User: An exposed aspartate sits on a helix of this target, right where both helices of a minibinder meet it. The target is a bacterial thymidylate kinase-like domain-containing protein.

Target sequence: MNHISIEGMDGVGKTTTCRLLAERIGYKFIEKPLHYLFDDDGGIENYQTIARKVNSNPNRDFTSMFYALGSIYMYGMFQGEDIVTDRHLASNYAWSGTEHNKDVYDLAVKKLGAPRLTVILYSPTDVIVKRLIGRNKDDKDIERAKQSERIYSRMIEFCKAYHFPYVVIDTSKMNPEQTVDAILEELEKHD

Starting binder: QVTFEFRPGDVVVDEAKVDELYDLAFQIRAVRRNGNGSPAARAEEARLRRRFEAVQAELQRERRQ

This is the structural model for those sequences.
């Protein structure tokens, strides 16, 4: 199985990039892998209800383990397939990793290994906030955007600590097609 | 395995400007929540967006230098 994970803040074009990349290279696009467990026939309503409760839980160890379980479930379900994912362990660590749950990531990396490439889609905070203003009426996405520098730093920290091959791509000056071109160029440099 | 690294291009050099940018974003969000598409609400949003873009331009200039 070849796995490319697309990581980054909301508002940087992750989903569009995932779809285009998966189409261009013949990989399967996977997002929210636990919906395959919680819902029938491509539904997402049970997943959304459960995830909302999980995301509101202040226990970071629980949240960390919940989404790590999702990554493990995904690898078993799509074994033998080539996949592009919207978020993976780098995002999990960045948002939920603490000094008390490092062993969750040690175990997940031991069982899953590293993706072929982890792509960190970066934009400066001002670009992120500008894109988010028009998307919905809830201020929680803007509150989360305040952490973008910390979150990107932690994604890179994770990739370095576990020796994940990764690239950081600044999307503020690129459309999704240009972003995919940059990803493919990085993949080819290491054929 | 191979590690590739681009350095993040976002170097925050003026925290006061970053705070102002977020304050403007919350104000724009509030006008959008509370407005009914009235001419007054649209005018206020446009004013706040112009201010937001001015602050953004200042931050972008600082990052490039």
């Amino acid at each position: 199985m070849n796995h490319i994970s697309i990581e980054g803040m909301d508002g940087v074009g992750k989903t569009t990039t995932c779809r285009l990349l998966a189409e261009r290279i013949g990989y399967k696009f996977i997002e929210k892998p636990l919906h395959y467990l919680f819902d029938d026939d491509g539904g997402i309503e049970n997943y959304q209800t459960i995830a909302r409760k999980v995301n509101s839980n202040p226990n970071r160890d629980f949240t960390s383990m919940f989404y790590a379980l999702g990554s493990i479930y995904m690898y078993g379900m799509f074994q033998g397939e080539d996949i592009v994912t919207d978020r993976h362990l780098a995002s999990n660590y960045a948002w939920s990793g603490t000094e008390h749950n490092k062993d969750v990531y040690d175990l997940a990396v031991k069982k899953l290994g590293a993706p072929r490439l982890t792509v960190i889609l970066y934009s400066p905070t001002d670009v992120i906030v500008k894109r988010l203003i028009g998307r919905n009426k809830d201020d929680k996405d803007i509150e989360r955007a305040k952490q973008s520098e910390r979150i990107y730093s932690r994604m890179i920290e994770f990739c370095k600590a576990y020796h994940f091959p990764y690239v950081v791509i600044d999307t503020s000056k690129m459309n999704p097609e240009q972003t995919v071109d940059a990803i493919l160029e990085e993949l080819e440099k290491h054929d | 395995q191979v590690t590739f690294e681009f350095r993040p291009g976002d170097v925050v050099v003026d925290e006061a400007k970053v705070d102002e940018l977020y304050d403007l974003a919350f104000q724009i969000r509030a006008v959008r929540r509370n407005g009914n598409g009235s001419p007054a609400a649209r005018a206020e949003e446009a004013r706040l967006r112009r201010r937001f873009e001015a602050v953004q331009a200042e931050l972008q200039r600082e990052r490039r230098q």

How do the two fit together?

Expert: All structures and binding effects here are predictions, not measurements. That aspartate is the target's D126, approached by the binder's L21, Q56, Q60 and R63. The binder's Y22, A25, F26 and F52 cover a greasy patch formed by target V129, I133 and I142, while its R29 and R33 pair with target D139. The starting design is the baseline until a candidate beats it.

User: What does F6Y do, in the binder's N-terminal loop?

Expert: The candidate ranks about level with the baseline and is not kept. F6 only grazes target V168, whereas tyrosine rests against Y122, Y152, I156 and V168. Why the broader contact brings no gain is unclear.

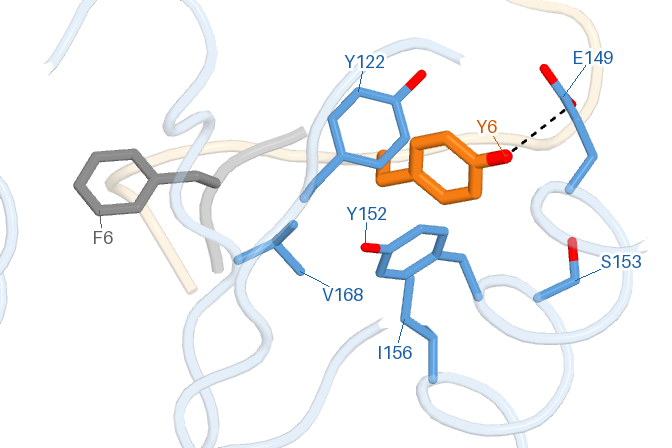
F6Y near target Y122, Y152, I156 and V168, with the old side chain gray, the new one orange and target residues blue. These views use one predicted model apiece and draw its polar contacts as dashes; the text goes by what most predictions agree on, which may be fewer bonds.

User: And Q56H, in the second helix?

Expert: It is predicted to bind far more weakly. Q56 lies against target D126 and hydrogen-bonds to it, but with histidine the binder has no reliable placement. A rigid ring may be unable to match the reach and angle of glutamine's flexible amide.

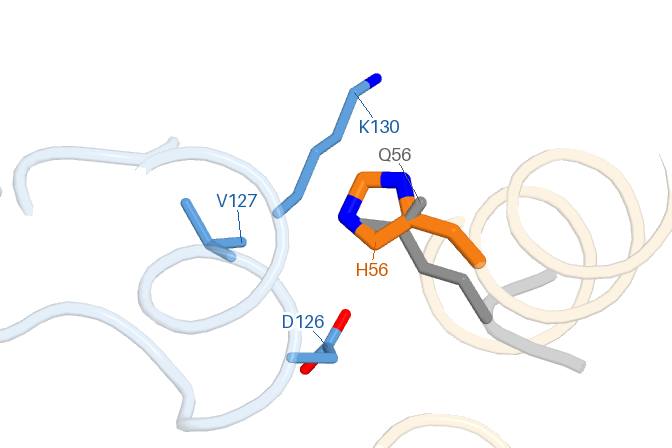
Q56H with target D126, V127 and K130.

User: What about F4M, in the loop?

Expert: The substitution is predicted to be harmless but no help, so the baseline stays. F4 has no lasting contact with the target, and methionine reaches V168 on a target strand. That touch seems too modest to matter.

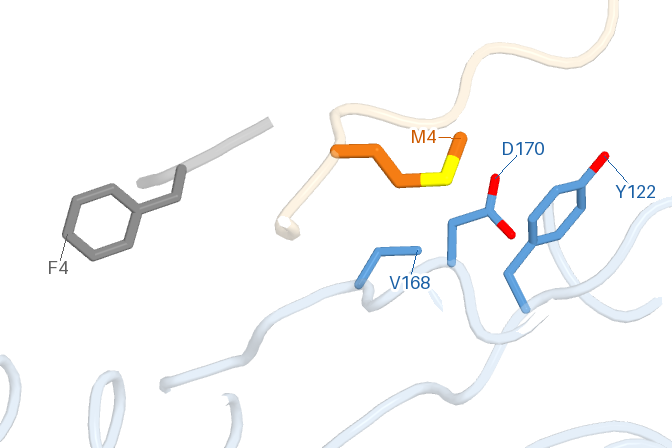
F4M beside target Y122, V168 and D170.

User: How does Q56R fare?

Expert: It comes out behind in the prediction, though less severely than histidine. Arginine could in principle pair with target D126, yet no dependable pose emerges to replace glutamine's hydrogen-bonded one. Both results suggest that the size and geometry of the neutral amide suit this spot.

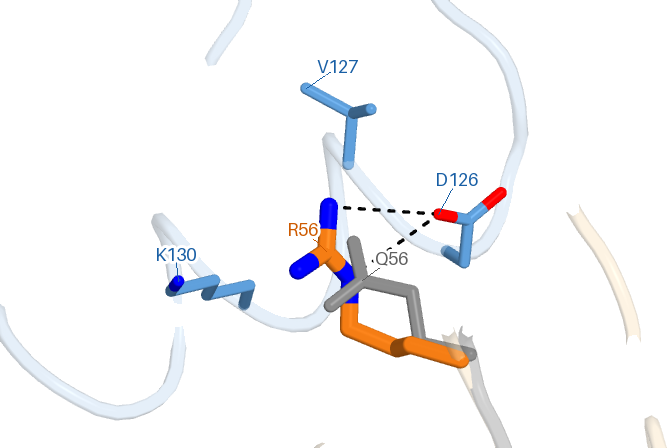
Q56R with target D126, V127 and K130.

User: What happens with R33I, in the first helix?

Expert: This is expected to reduce affinity sharply. R33 forms a salt bridge with target D139, and with isoleucine the modelled complex becomes uncertain. A short, uncharged side chain offers a carboxylate nothing, which is the likely cost.

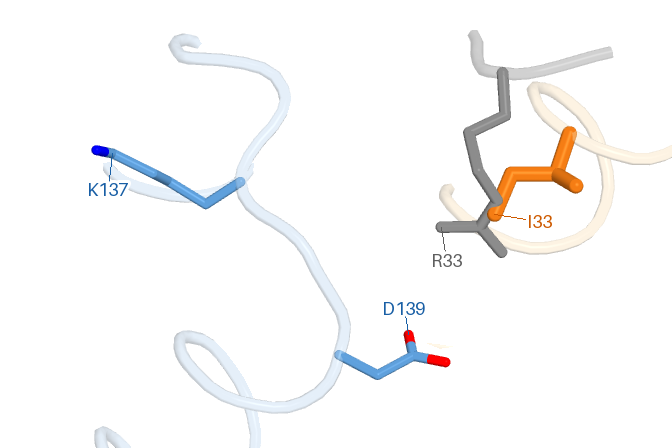
R33I near target K137 and D139.

User: And R49V, in the second helix?

Expert: Predicted binding is essentially unchanged, and the baseline stands. R49 just brushes target I133, and valine makes no stable contact. The binder's R29 also leaves target K137. Arginine appears to contribute little at position 49.

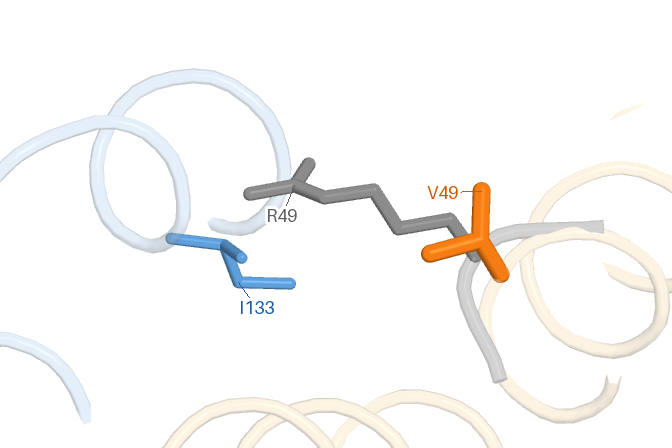
R49V beside target I133.

User: What about R63N, near the binder's C-terminus?

Expert: It ranks far lower. R63 leans on target P124 and makes a salt bridge with D126, while the asparagine candidate cannot be placed with confidence. Asparagine is shorter and neutral, so it probably gives up both the reach and the charge pairing.

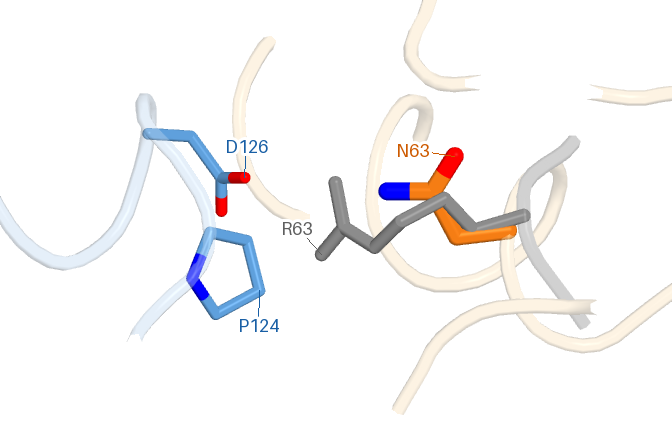
R63N laid onto the earlier pose, with target P124 and D126.

User: Back in the loop, what does F6L do?

Expert: The candidate is predicted to bind much more weakly, and its position on the target is unresolved. F6's faint contact with target V168 hardly explains so large a drop. Since tyrosine is tolerated, an aromatic ring may matter here, perhaps for the loop's shape.

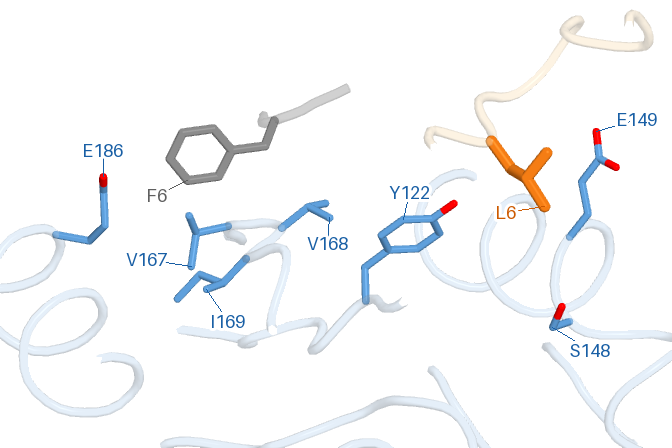
F6L laid onto the earlier pose, near target Y122, E149 and V168.

User: And A25P, within the first helix?

Expert: It is predicted to be very harmful. A25 nestles against target I133 and I142, and proline leaves no trustworthy pose. Proline lacks the backbone NH that a helix uses for hydrogen bonding, so it may distort the helix just where it meets the target.

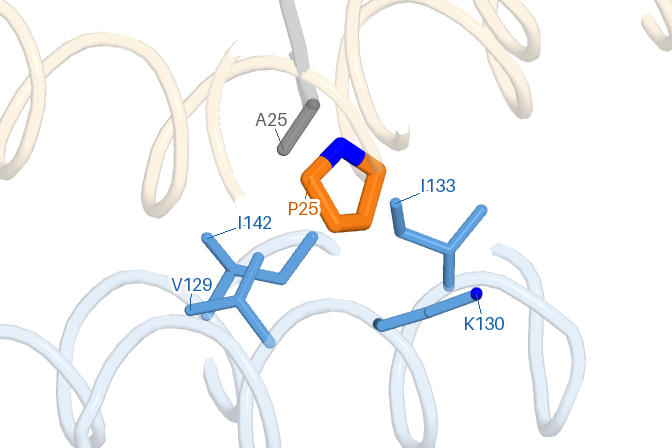
A25P laid onto the earlier pose, with target V129, K130, I133 and I142.

User: How about A25S at the same position?

Expert: Serine also comes out far behind in the prediction, again without a settled pose. Its hydroxyl would face the target isoleucines that alanine's methyl touches, with no obvious polar partner. Together with proline, this suggests a need for something small, nonpolar and comfortable in a helix.

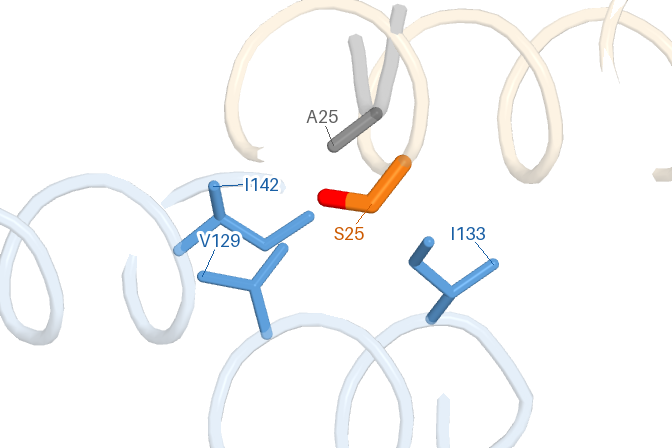
A25S laid onto the earlier pose, with target V129, I133 and I142.

User: What do R49W+F52R do together?

Expert: The pair is expected to reduce affinity greatly, and the binding arrangement becomes uncertain. In the baseline, R49 skims target I133, while F52 covers V129, K130 and I133. Trading that ring for a positive charge beside the target's lysine is a plausible cause, but this candidate cannot separate the two substitutions.

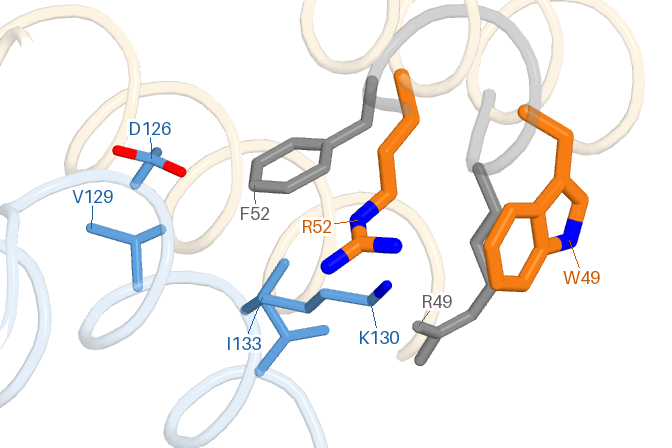
R49W+F52R laid onto the earlier pose, with target D126, V129, K130 and I133.

User: What about Y22F, in the first helix?

Expert: It is predicted to bind more tightly and becomes the baseline. Phenylalanine keeps tyrosine's contacts with target T125, V129, I142, A145 and K146, but drops the hydrogen bonds to the backbone of A145 and K146. The binder's R29 also loses touch with target K137. The pocket is largely nonpolar, so those bonds may not repay the cost of stripping water from the hydroxyl.

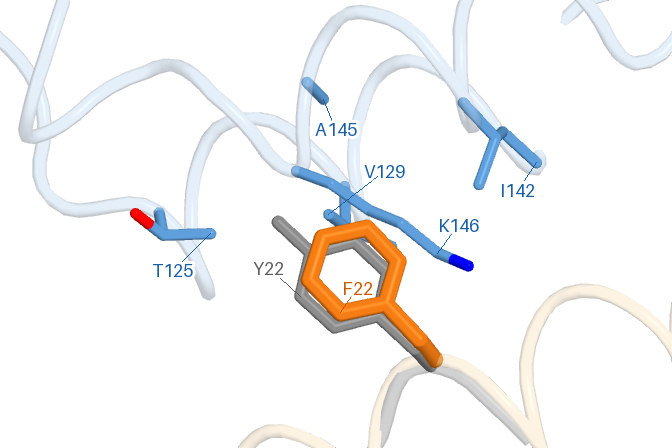
Y22F among target T125, V129, I142, A145 and K146.

User: With F22 in place, what does F6Y do?

Expert: This time it ranks higher, and Y6 joins F22 in the baseline. Here F6 touches only target Y122, whereas tyrosine spreads across Y122, E149, Y152, S153 and I156. The binder's V2 also gains contact with target A182. The ring and hydroxyl plausibly suit this mixed aromatic and polar surface, although the contacts do not show why the benefit appears only in this background.

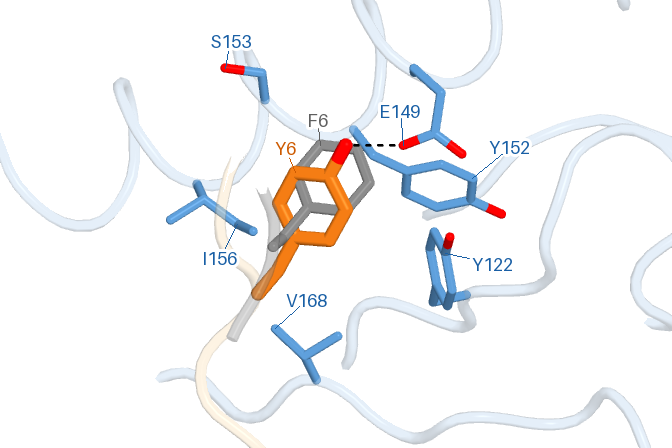
F6Y with target Y122, E149, Y152, S153, I156 and V168.

User: And V11P, further along the loop?

Expert: It falls far behind in the prediction and is dropped. V11 has no persistent target contact, yet proline leaves the binder's placement in doubt. No lost contact explains this, though proline may restrict a backbone shape the loop needs.

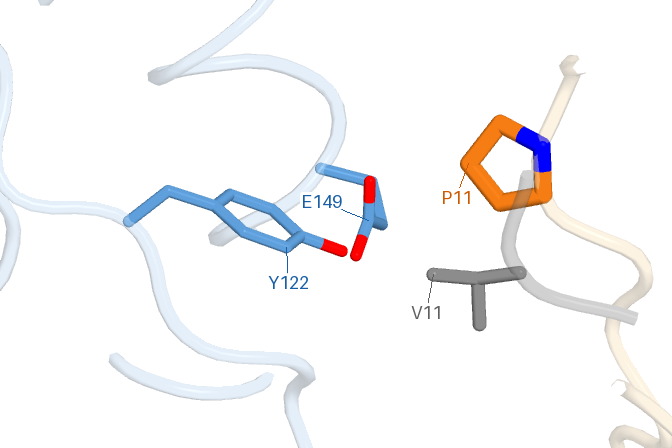
V11P laid onto the earlier pose, with target Y122 and E149.

User: What comes of V2P+R49W?

Expert: Together they are expected to enhance affinity, and both enter the baseline. V2 rests on target M174 and A182, while proline only brushes D170. Tryptophan turns R49's glancing touch on target I133 into packing against K130 and I133, a good use of a broad ring.

The first helix adjusts too. R32 gains a hydrogen bond to the target's I133 backbone, and R29 meets D138 but loses its bonds to the L132 and I133 backbone. A25 loses contact with target I142. Neither substitution can be credited alone, but W49 is evidently acceptable when F52 is retained.

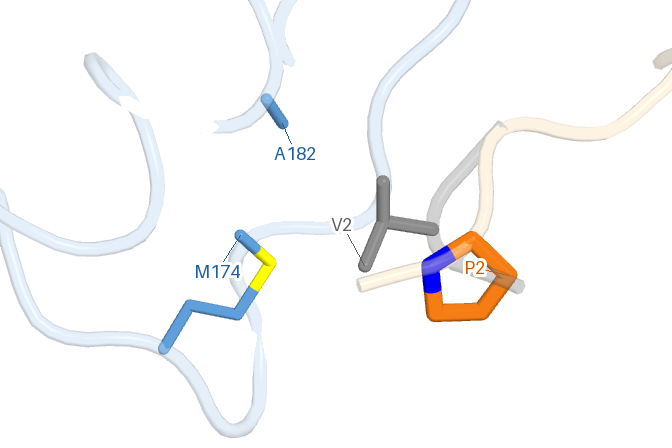
V2P, from the V2P+R49W candidate, with target M174 and A182.

User: How does R33Y fare?

Expert: It is predicted to be strongly harmful, so R33 stays. Tyrosine lies against target K137 instead of forming the salt bridge with D139, and the binder shifts. Its P8 loses target S153, and its R29 loses D138. As with isoleucine, the missing positive charge is the likely problem.

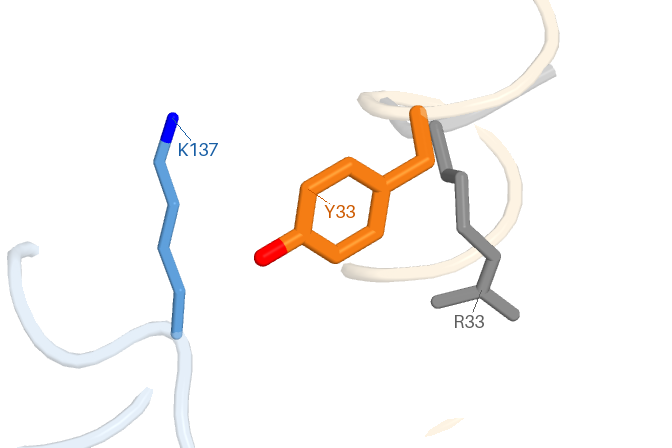
R33Y beside target K137, with the old binder laid onto the new pose.

User: What about L21V, in the first helix?

Expert: The substitution is predicted to be helpful and is carried into the baseline. Leucine touches target D126, while valine touches both D126 and V129. Elsewhere, the binder's T3 gains a hydrogen bond to target E186, R29 meets I142 and L59 meets D126. In exchange, Y6 loses target S153, and Q60 loses its hydrogen bond to D126. The shorter side chain may let the helices settle into a better fit.

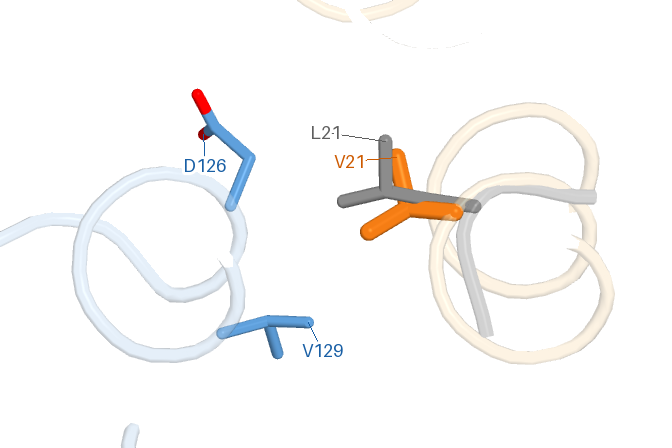
L21V with target D126 and V129.

User: And G9L+Q60E, in the loop and second helix?

Expert: That candidate ranks far lower, has no credible pose and is not kept. In the baseline, G9 makes no steady target contact, and Q60 only grazes target K173. Leucine could restrict a flexible turn, or glutamate could be repelled by target D126, but their effects cannot be told apart.

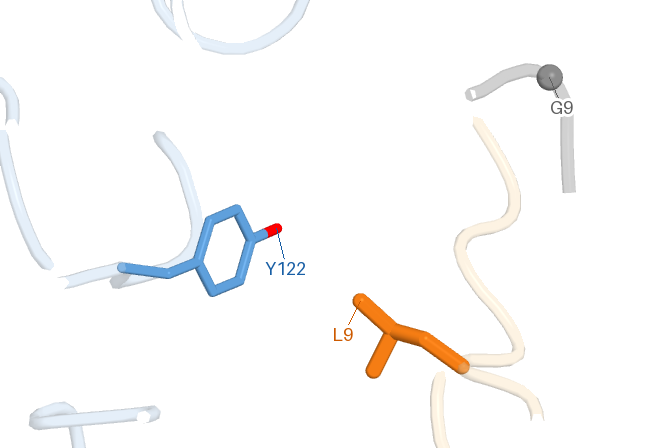
G9L, from the G9L+Q60E candidate, laid onto the earlier pose near target Y122.

User: Which design is best overall?

Expert: The one carrying V2P+F6Y+L21V+Y22F+R49W. It is predicted to bind far more tightly than the start, with a confidently modelled interface.

Final binder: QPTFEYRPGDVVVDEAKVDEVFDLAFQIRAVRRNGNGSPAARAEEARLWRRFEAVQAELQRERRQ

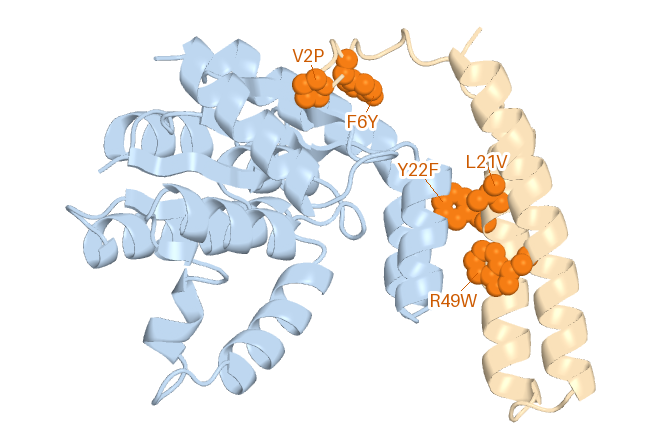
The final complex, with the target pale blue, the binder pale orange and side chains that differ from the start as orange spheres.

User: So what does this target want from a binder?

Expert: The predictions favor a nonpolar center over target V129, I133 and I142. That means phenylalanine rather than tyrosine at binder position 22, a compact valine at 21 and alanine at 25. F26 and F52 add aromatic cover, as does W49, whose gain is seen only alongside P2.

Around that center, they favor well-matched polar partners. The binder's Q56 and R63 engage target D126, R29 and R33 pair with D139, and E53 pairs with K130. In the loop, Y6 lies against target Y122, Y152 and I156 and hydrogen-bonds to E149, while F4 bonds backbone to backbone with V168.

They disfavor uncharged replacements for the binder's R33 or R63, histidine or arginine at 56, serine or proline at 25, leucine at 6 and proline at 11. The combinations R49W+F52R and G9L+Q60E are also predicted to be costly.